# Mutating a minibinder against an inorganic pyrophosphatase domain protein

The target was an inorganic pyrophosphatase domain-containing protein from Lactobacillus helveticus.

Target sequence: MLEDNVRFWQLLDHLINDSKIVIDRSKGSRHPRFHEIVYPLDYGYLNRTTSSDDEAIDVFIGSNAVKKLTAVIITVDIMKKDSEIKLLLGCSKEEKTALDFCNQTDNMQGILVSRKYK

Starting binder sequence: SRVRQYAMALLMFFKPSNRNQYEPPPGSEVRQGSGLTIITRPADAGAEEDRREMEEVLQRWLAENGHTEADLN

A model of the two together, with the target as the first chain:
């Protein structure tokens, strides 16, 4: 494994710290249009950021008291024809939970990339 | 259905068009700590506008792909 990607994670830390995190789907809530979708974690976005198609970068907030960036999920969606990064803050106990949520449909698949702290 | 699955993926990460606004709506919970600001919007804040925007996106997608509302069943 080359270099541990310290710079990549540090840049994400800076982006998170320069933003406000807005939660707009609370843990346990259902999607308003497709009620079978239940959000297993608080879900929202980094305000004033851009990921794809002018949408903000997505964030899951987990149960750890300290909301540090411990992993990301990189998704590919063949219907949207895009790939997105989704940040996991405080999710050390919920990485599989977040990944399973992203993998609910046939057209989207995510992979988990865990951060290594020195 | 397959069409339903595609629509689900399209909308499960949908974000409202007003995400660039800096002031939280009334009733928002603001938590600060460790250099982070976390705003939790109240469940019904902008809910009607959110539903309208979401439905517009869904209907546009259906039309562009030759589908109808019935195909979502």
């Amino acid at each position: 494994m080359l270099e541990d990607n310290v710079r990549f994670w540090q840049l994400l830390d800076h982006l998170i710290n320069d933003s406000k995190i807005v939660i707009d789907r609370s843990k346990g809530s259902r999607h308003p249009r497709f009620h079978e979708i239940v959000y297993p974690l608080d879900y929202g976005y980094l305000n004033r950021t851009t990921s794809s198609d002018d949408e903000a970068i997505d964030v899951f907030i987990g149960s750890n008291a300290v909301k540090k960036l411990t992993a990301v999920i990189i998704t590919v969606d063949i219907m949207k024809k895009d790939s997105e990064i989704k940040l996991l803050l405080g999710c050390s106990k919920e990485e599989k939970t977040a990944l399973d949520f992203c993998n609910q449909t046939d057209n989207m698949q995510g992979i988990l990339v865990s951060r290594k702290y020195k | 259905s397959r069409v339903r699955q595609y629509a689900m993926a399209l909308l499960m990460f949908f974000k409202p068009s007003n995400r660039n606004q800096y002031e939280p709506p009334p009733g928002s919970e603001v938590r600060q700590g460790s250099g982070l600001t976390i705003i939790t919007r109240p469940a019904d804040a902008g809910a009607e506008e959110d539903r309208r925007e979401m439905e517009e996106v869904l209907q546009r997608w259906l039309a562009e792909n030759g589908h109808t509302e019935a195909d979502l069943n």

All structures and outcomes here were predicted by a model rather than measured, and real binding may differ.

## Design 1: R19M+R41M

Two loop arginines of the starting binder, the initial reference, became methionines. R19 had hydrogen-bonded to the backbone of target D54, while R41 had rested on target V22 and paired its backbone with I23. As a result of R19M+R41M, predicted affinity held, and the reference stayed.

M19 lay against target Y45, E55 and A56, with backbone hydrogen bonds to Y45 and N47. M41 kept the old contacts and added target D24. Losses elsewhere, including binder W61 on target M79, may have offset these additions.

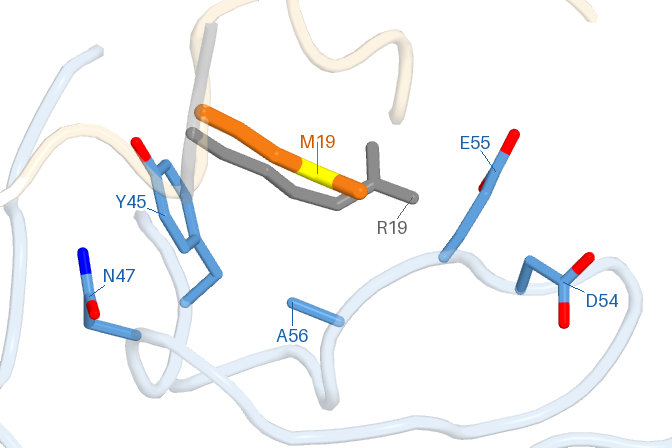
R19M with target Y45, N47, D54, E55 and A56, showing the old side chain in gray, the new one in orange and target residues in blue. Only one of the repeated predictions is pictured each time, with dashes for its possible hydrogen bonds; some don't hold up in repeat predictions, and the text doesn't count them.

## Design 2: Y6M

Y6, in the binder's first helix, had leaned on target M79 and N107. Adding Y6M to the binder was predicted to make binding tighter, and this design became the reference.

M6 touched only target M79, but its neighbors shifted: binder M8 reached target T105, and binder A9 left T105 for M79 and N107. Replacing a rigid ring with a flexible side chain may have let the helix settle more snugly.

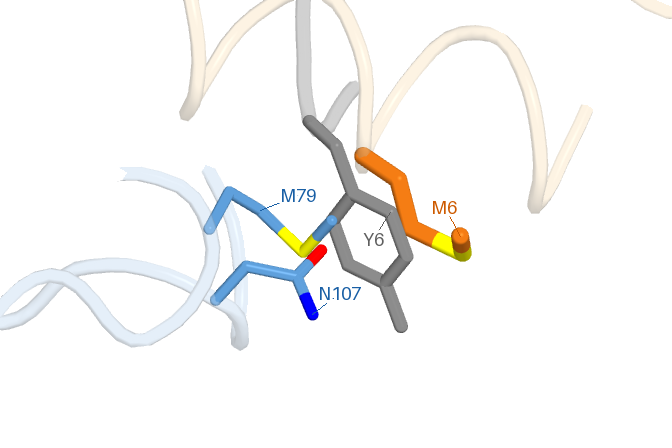
Y6M beside target M79 and N107.

## Design 3: Y22P+D50E

Binder loop residue Y22 had contacted target R48 and made a backbone hydrogen bond to N47. D50, in the binder's second helix, had only grazed target R25. Binding was modelled for Y22P+D50E, and the result was a gain over the reference. Both mutations were carried forward.

P22 had no lasting target contact, whereas E50 formed a salt bridge with target R25. Glutamate's extra methylene probably brought the charges within reach, although this pair alone could not show which mutation mattered.

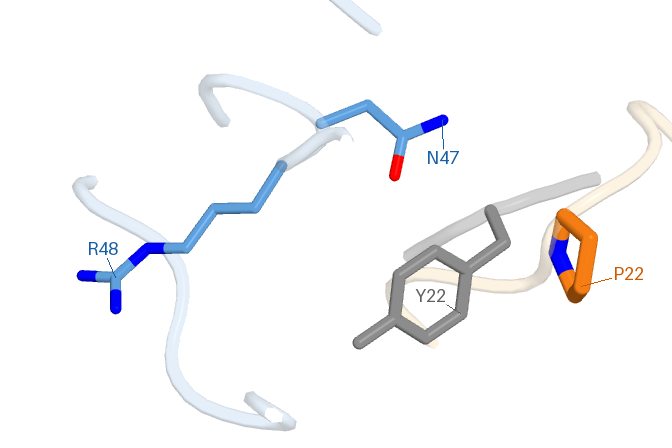
Y22P near target N47 and R48.

## Design 4: L10A

L10, in the binder's first helix, had sat against target M79. Incorporating L10A reduced predicted affinity sharply, and the mutation was dropped.

A10 only skimmed target D77, M79 and K80. Alanine's methyl group was probably too short to replace leucine's hydrophobic contact, leaving a gap in the interface.

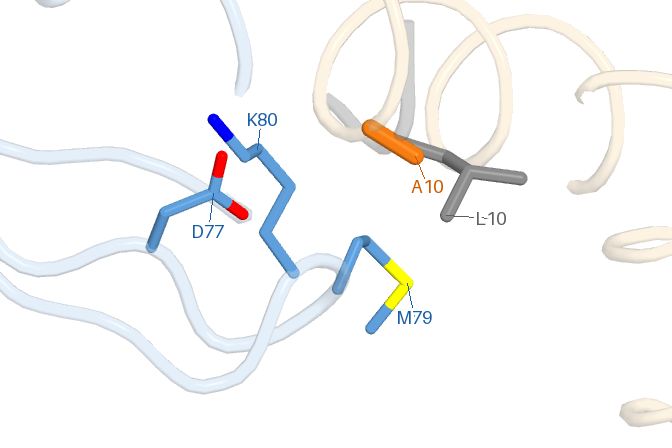
L10A with target D77, M79 and K80.

## Design 5: F13V

Binder loop residue F13 had nestled among target Y43, K86, F101, C102 and M108, its backbone hydrogen-bonded to K80. With F13V, computed affinity for the target worsened, so F13 stayed.

Of those partners, V13 retained only Y43. Binder N20 also lost its hydrogen bonds to target Y45 and R48. This largely hydrophobic pocket seemed to need a bigger side chain than valine's.

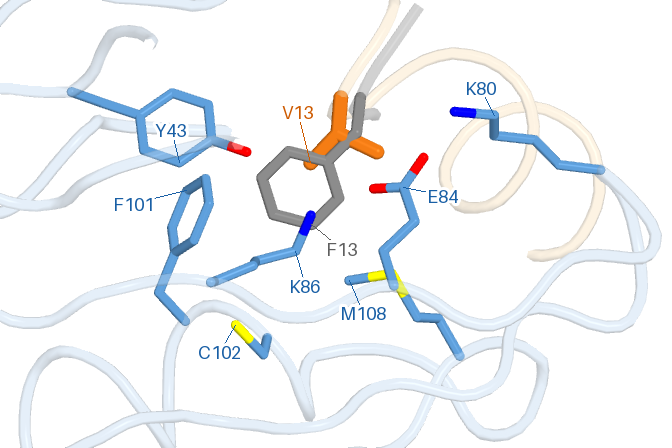
F13V among target Y43, K80, E84, K86, F101, C102 and M108.

## Design 6: L11V+R41W

L11, in the binder's first helix, had touched target F34 and made a backbone hydrogen bond to H31. Binder R41 had lain along target V22 and I23. As a result of L11V+R41W, predicted affinity decreased, and neither mutation was kept.

Both new residues preserved those contacts, and W41 added target D24, so the local contacts did not explain the decline. Binder N20 lost its hydrogen bonds to target Y45 and R48, but the cause remained unclear.

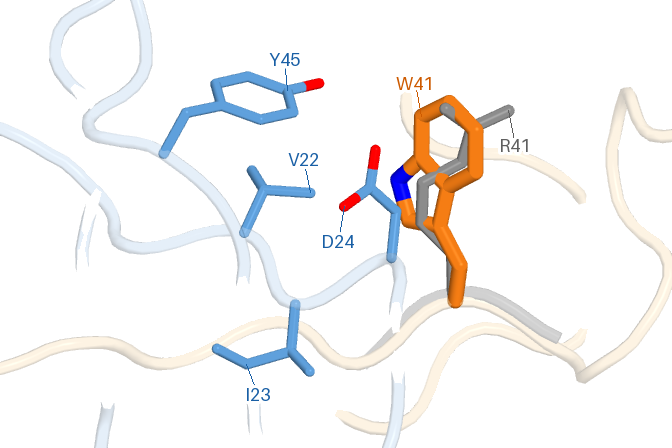
R41W with target V22, I23, D24 and Y45.

## Design 7: M12N

Binder loop residue M12 had fitted against target I37, F101 and M108. Adding M12N was expected to make binding weaker, and the reference stood.

N12 kept target I37 and F101 and gained a backbone hydrogen bond to Y39, but lost M108. A short polar amide probably suited this oily patch poorly, since burying it sacrifices hydrogen bonds to water.

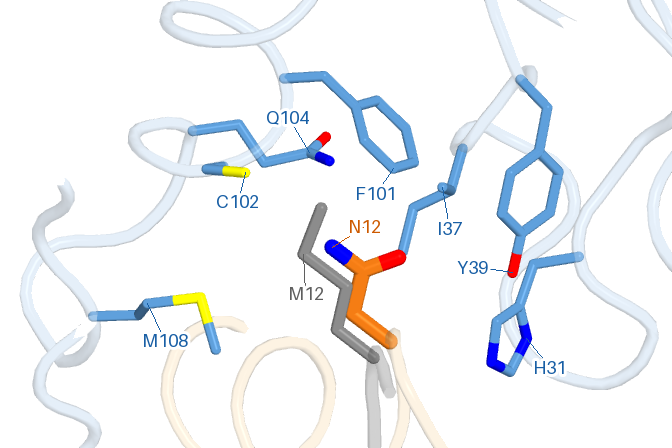
M12N with target residues including I37, Y39, F101 and M108.

## Design 8: R51V

R51, in the binder's second helix, had made only glancing contact with target P32. Modelled binding of the R51V variant showed parity with the reference, which was retained.

V51 was just as marginal a neighbor of target P32. The position probably lay too far toward the rim for this change in size and charge to matter.

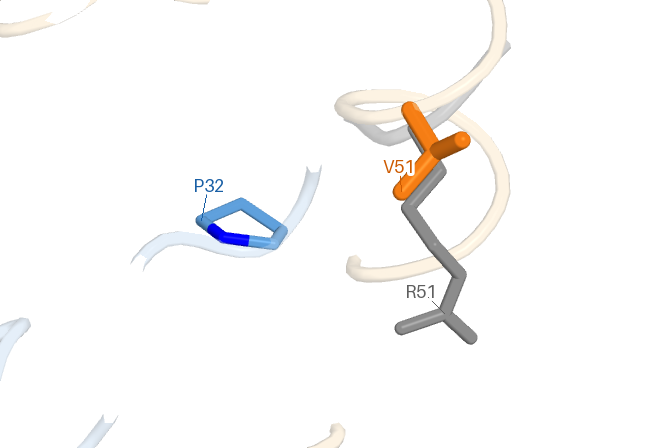
R51V near target P32.

## Design 9: R4K

R4, in the binder's first helix, had rested on target F34 and formed a salt bridge with E36, close to the like-charged R33. Incorporating R4K left predicted affinity essentially unaltered, and R4 stayed.

K4 kept target F34 and E36 while avoiding R33, and binder Q5 and M6 gained hydrogen bonds to target D106 and N107, respectively. Either long, positive side chain apparently served here.

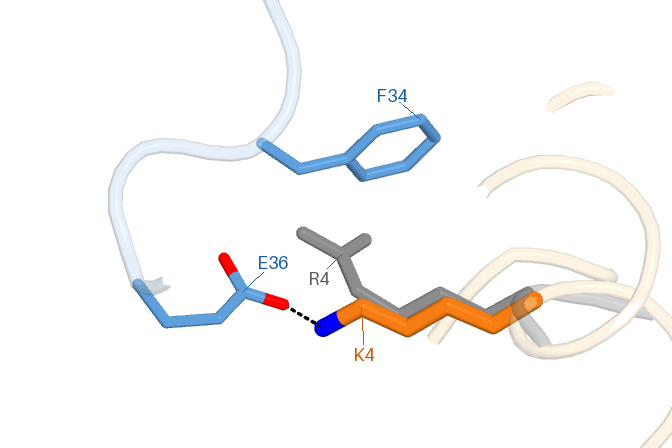
R4K beside target F34 and E36.

## Design 10: N18Y

Binder loop residue N18 had made no consistent contact with the target. With N18Y, computed affinity improved, and this design became the reference.

Y18 both lay against target D24 and hydrogen-bonded to it. Tyrosine probably spanned a distance that asparagine could not, offering a broad ring and a polar tip. The gain came even though binder N20 lost its hydrogen bonds to target Y45 and R48, suggesting that these were dispensable.

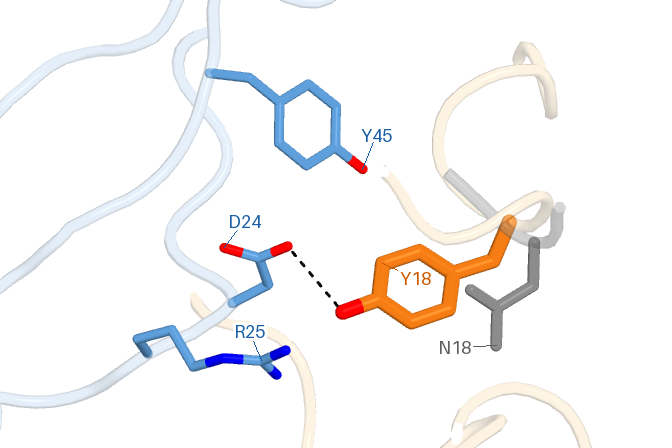
N18Y with target D24, R25 and Y45.

## Design 11: L10F

Binder L10, the helical residue resting on target M79, became phenylalanine. As a result of L10F, predicted affinity held steady, and the reference kept leucine.

F10 reached both target M79 and K80, while binder W61 lost its hold on M79. Read alongside L10A, this suggested that the position needed hydrophobic bulk, with little to gain from a ring.

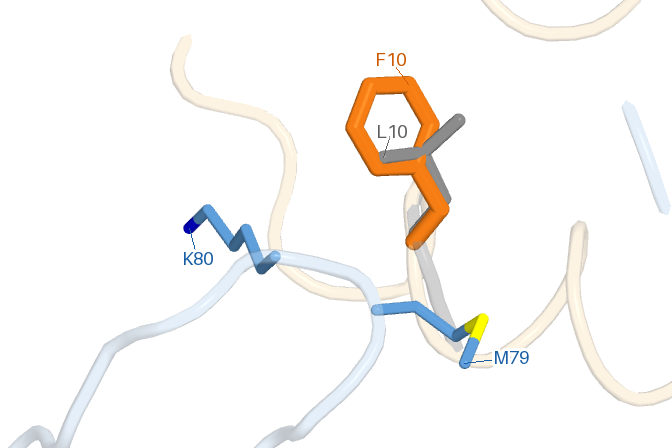
L10F beside target M79 and K80.

## Design 12: M8I+R19M

M8, in the binder's first helix, had touched target F34, E36, I37 and T105. In this reference, binder R19 had formed salt bridges with target D24 and D58 and leaned on Y45. Adding M8I+R19M was predicted to make little difference to binding, and neither was adopted.

I8 lost only target E36, and M19 kept Y45 without the salt bridges. The surviving nonpolar contacts may have been enough, since salt bridges exposed to water often contribute little.

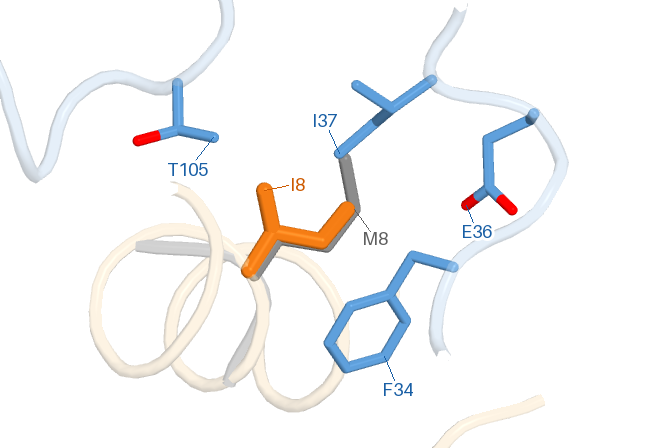
M8I with target F34, E36, I37 and T105.

## Design 13: P22Y

Binder P22, which had merely brushed target N47, returned to tyrosine. When binding was computed for P22Y, the result was level with the reference, so proline remained.

Y22 regained its backbone hydrogen bond to target N47 and touched T49. Because this reversal cost nothing evident, D50E was the likelier source of the gain in design 3.

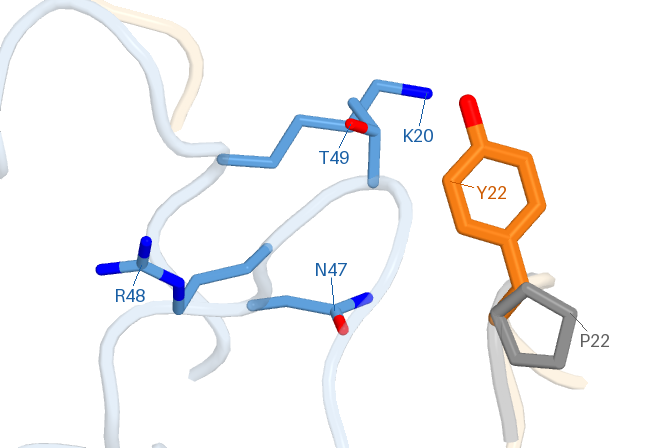
P22Y with target K20, N47, R48 and T49.

## Design 14: L11I

Binder L11 had met target F34 with its side chain and H31 with its backbone. Incorporating L11I did not appreciably alter predicted affinity, and the reference stood.

I11 preserved both interactions and also pressed against target H31 and R33. The extra contact at this helix end apparently added little.

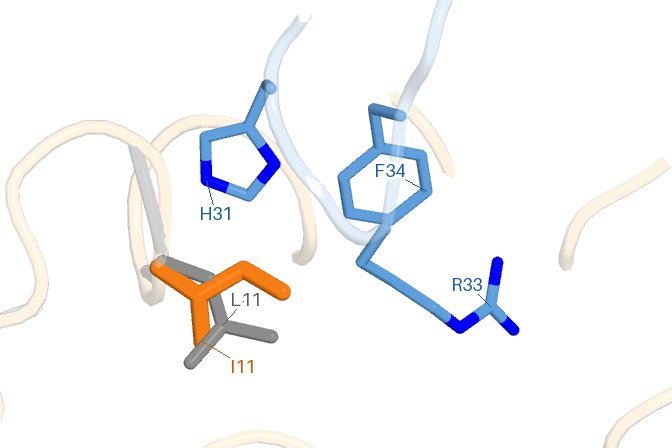
L11I with target H31, R33 and F34.

## Design 15: L11V

The same binder leucine, next to target H31 and F34, was shortened to valine with no accompanying mutation. With L11V, computed affinity was maintained, and L11 stayed.

V11 kept the backbone hydrogen bond to target H31 and the contact with F34. This tolerance pointed to R41W as the likelier liability in design 6, though the reference had changed in between.

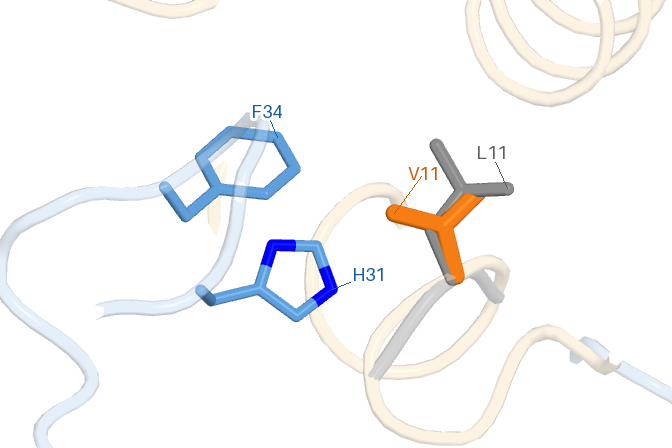
L11V beside target H31 and F34.

## Design 16: N20S+M54L

Binder loop residue N20 had hovered at the edge of target S52, D53 and D54. M54, in the binder's second helix, had covered target H31 and P32. Following N20S+M54L, predicted affinity held, and neither mutation was carried forward.

S20 had no persistent target contact, while L54 still covered target H31 and P32. Leucine seemed an adequate hydrophobic substitute, and position 20 had little to lose.

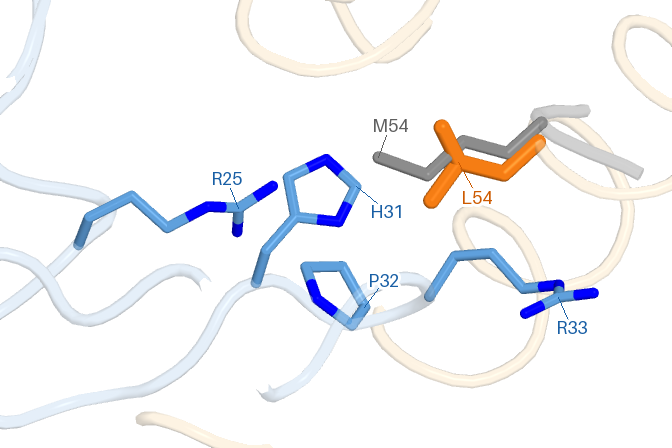
M54L with target R25, H31, P32 and R33.

## Design 17: R4K

In the reference carrying Y18, binder R4 still touched target F34, paired with E36 and sat near R33. Adding R4K to this binder was expected to leave binding about the same, so arginine was retained.

K4 again kept the F34 contact and the E36 salt bridge. As in design 9, escaping target R33 brought no clear benefit, suggesting that any repulsion was mild.

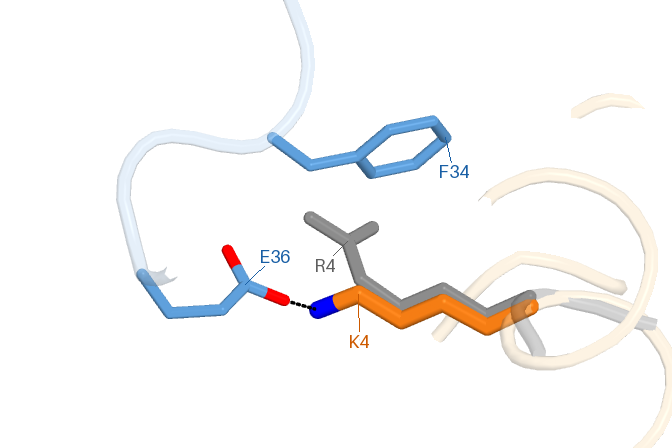
R4K with target F34 and E36.

## Design 18: Y18N+S34G

Binder Y18 had touched and hydrogen-bonded to target D24, while binder loop residue S34 had no stable target partner. Binding was modelled for Y18N+S34G, and the result was a loss relative to the reference. Both mutations were discarded.

Neither N18 nor G34 engaged the target, and binder R41 lost contact with target D24. Removing tyrosine was the probable cause, mirroring design 10, although added flexibility from glycine could not be excluded.

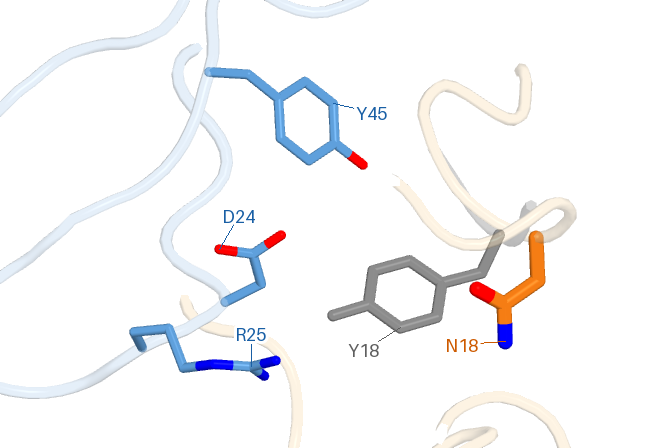
Y18N with target D24, R25 and Y45.

## Design 19: M12L+L58E

Binder M12 had contacted target I37, F101 and M108, and L58, in the binder's second helix, had scarcely reached target R33. Incorporating M12L+L58E left predicted affinity much the same, and the reference stayed.

L12 kept the hydrophobic contacts, including the one with target M108 that asparagine had lost. E58 formed a salt bridge with target R33, but binder E69 lost its own, so one acid may simply have replaced another.

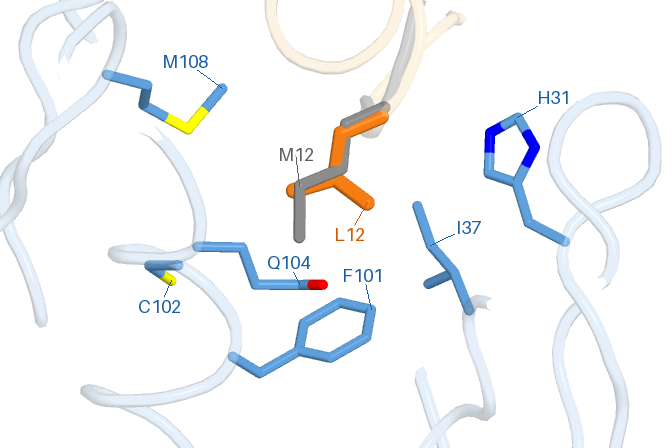
M12L with target residues including I37, F101 and M108.

## The final design and what the target favors

The best overall was design 10, carrying Y6M+N18Y+Y22P+D50E. It was predicted to bind far better than the start, with a confidently modelled interface.

Final binder sequence: SRVRQMAMALLMFFKPSYRNQPEPPPGSEVRQGSGLTIITRPADAGAEEERREMEEVLQRWLAENGHTEADLN

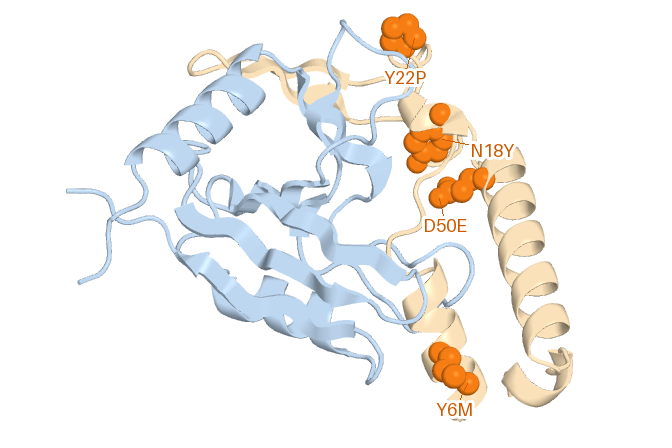
The whole final complex, with the target in pale blue, the binder in pale orange and the side chains that differ from the start as orange spheres.

The predictions favored hydrophobic bulk in the binder's first helix and the following loop: leucine or phenylalanine at 10 against target M79, methionine or leucine at 12 against target I37, F101 and M108, and phenylalanine at 13 in the pocket around target Y43 and F101. At binder position 6, methionine was preferred to tyrosine.

Around that core, they favored side chains long enough to reach polar partners: binder Y18 for target D24 and, probably, binder E50 for target R25. Binder T37, I39 and R41 paired their backbones with target I21 and I23, while binder E55 and E69 formed salt bridges with target R33, though the value of these interactions was not isolated. Binder position 4 accepted arginine or lysine opposite target E36, and position 11 accepted leucine, isoleucine or valine against target F34.

The predictions argued against alanine at binder position 10 above all, and also against valine at 13, polar asparagine at 12, losing tyrosine at 18 and, less certainly, tryptophan at 41.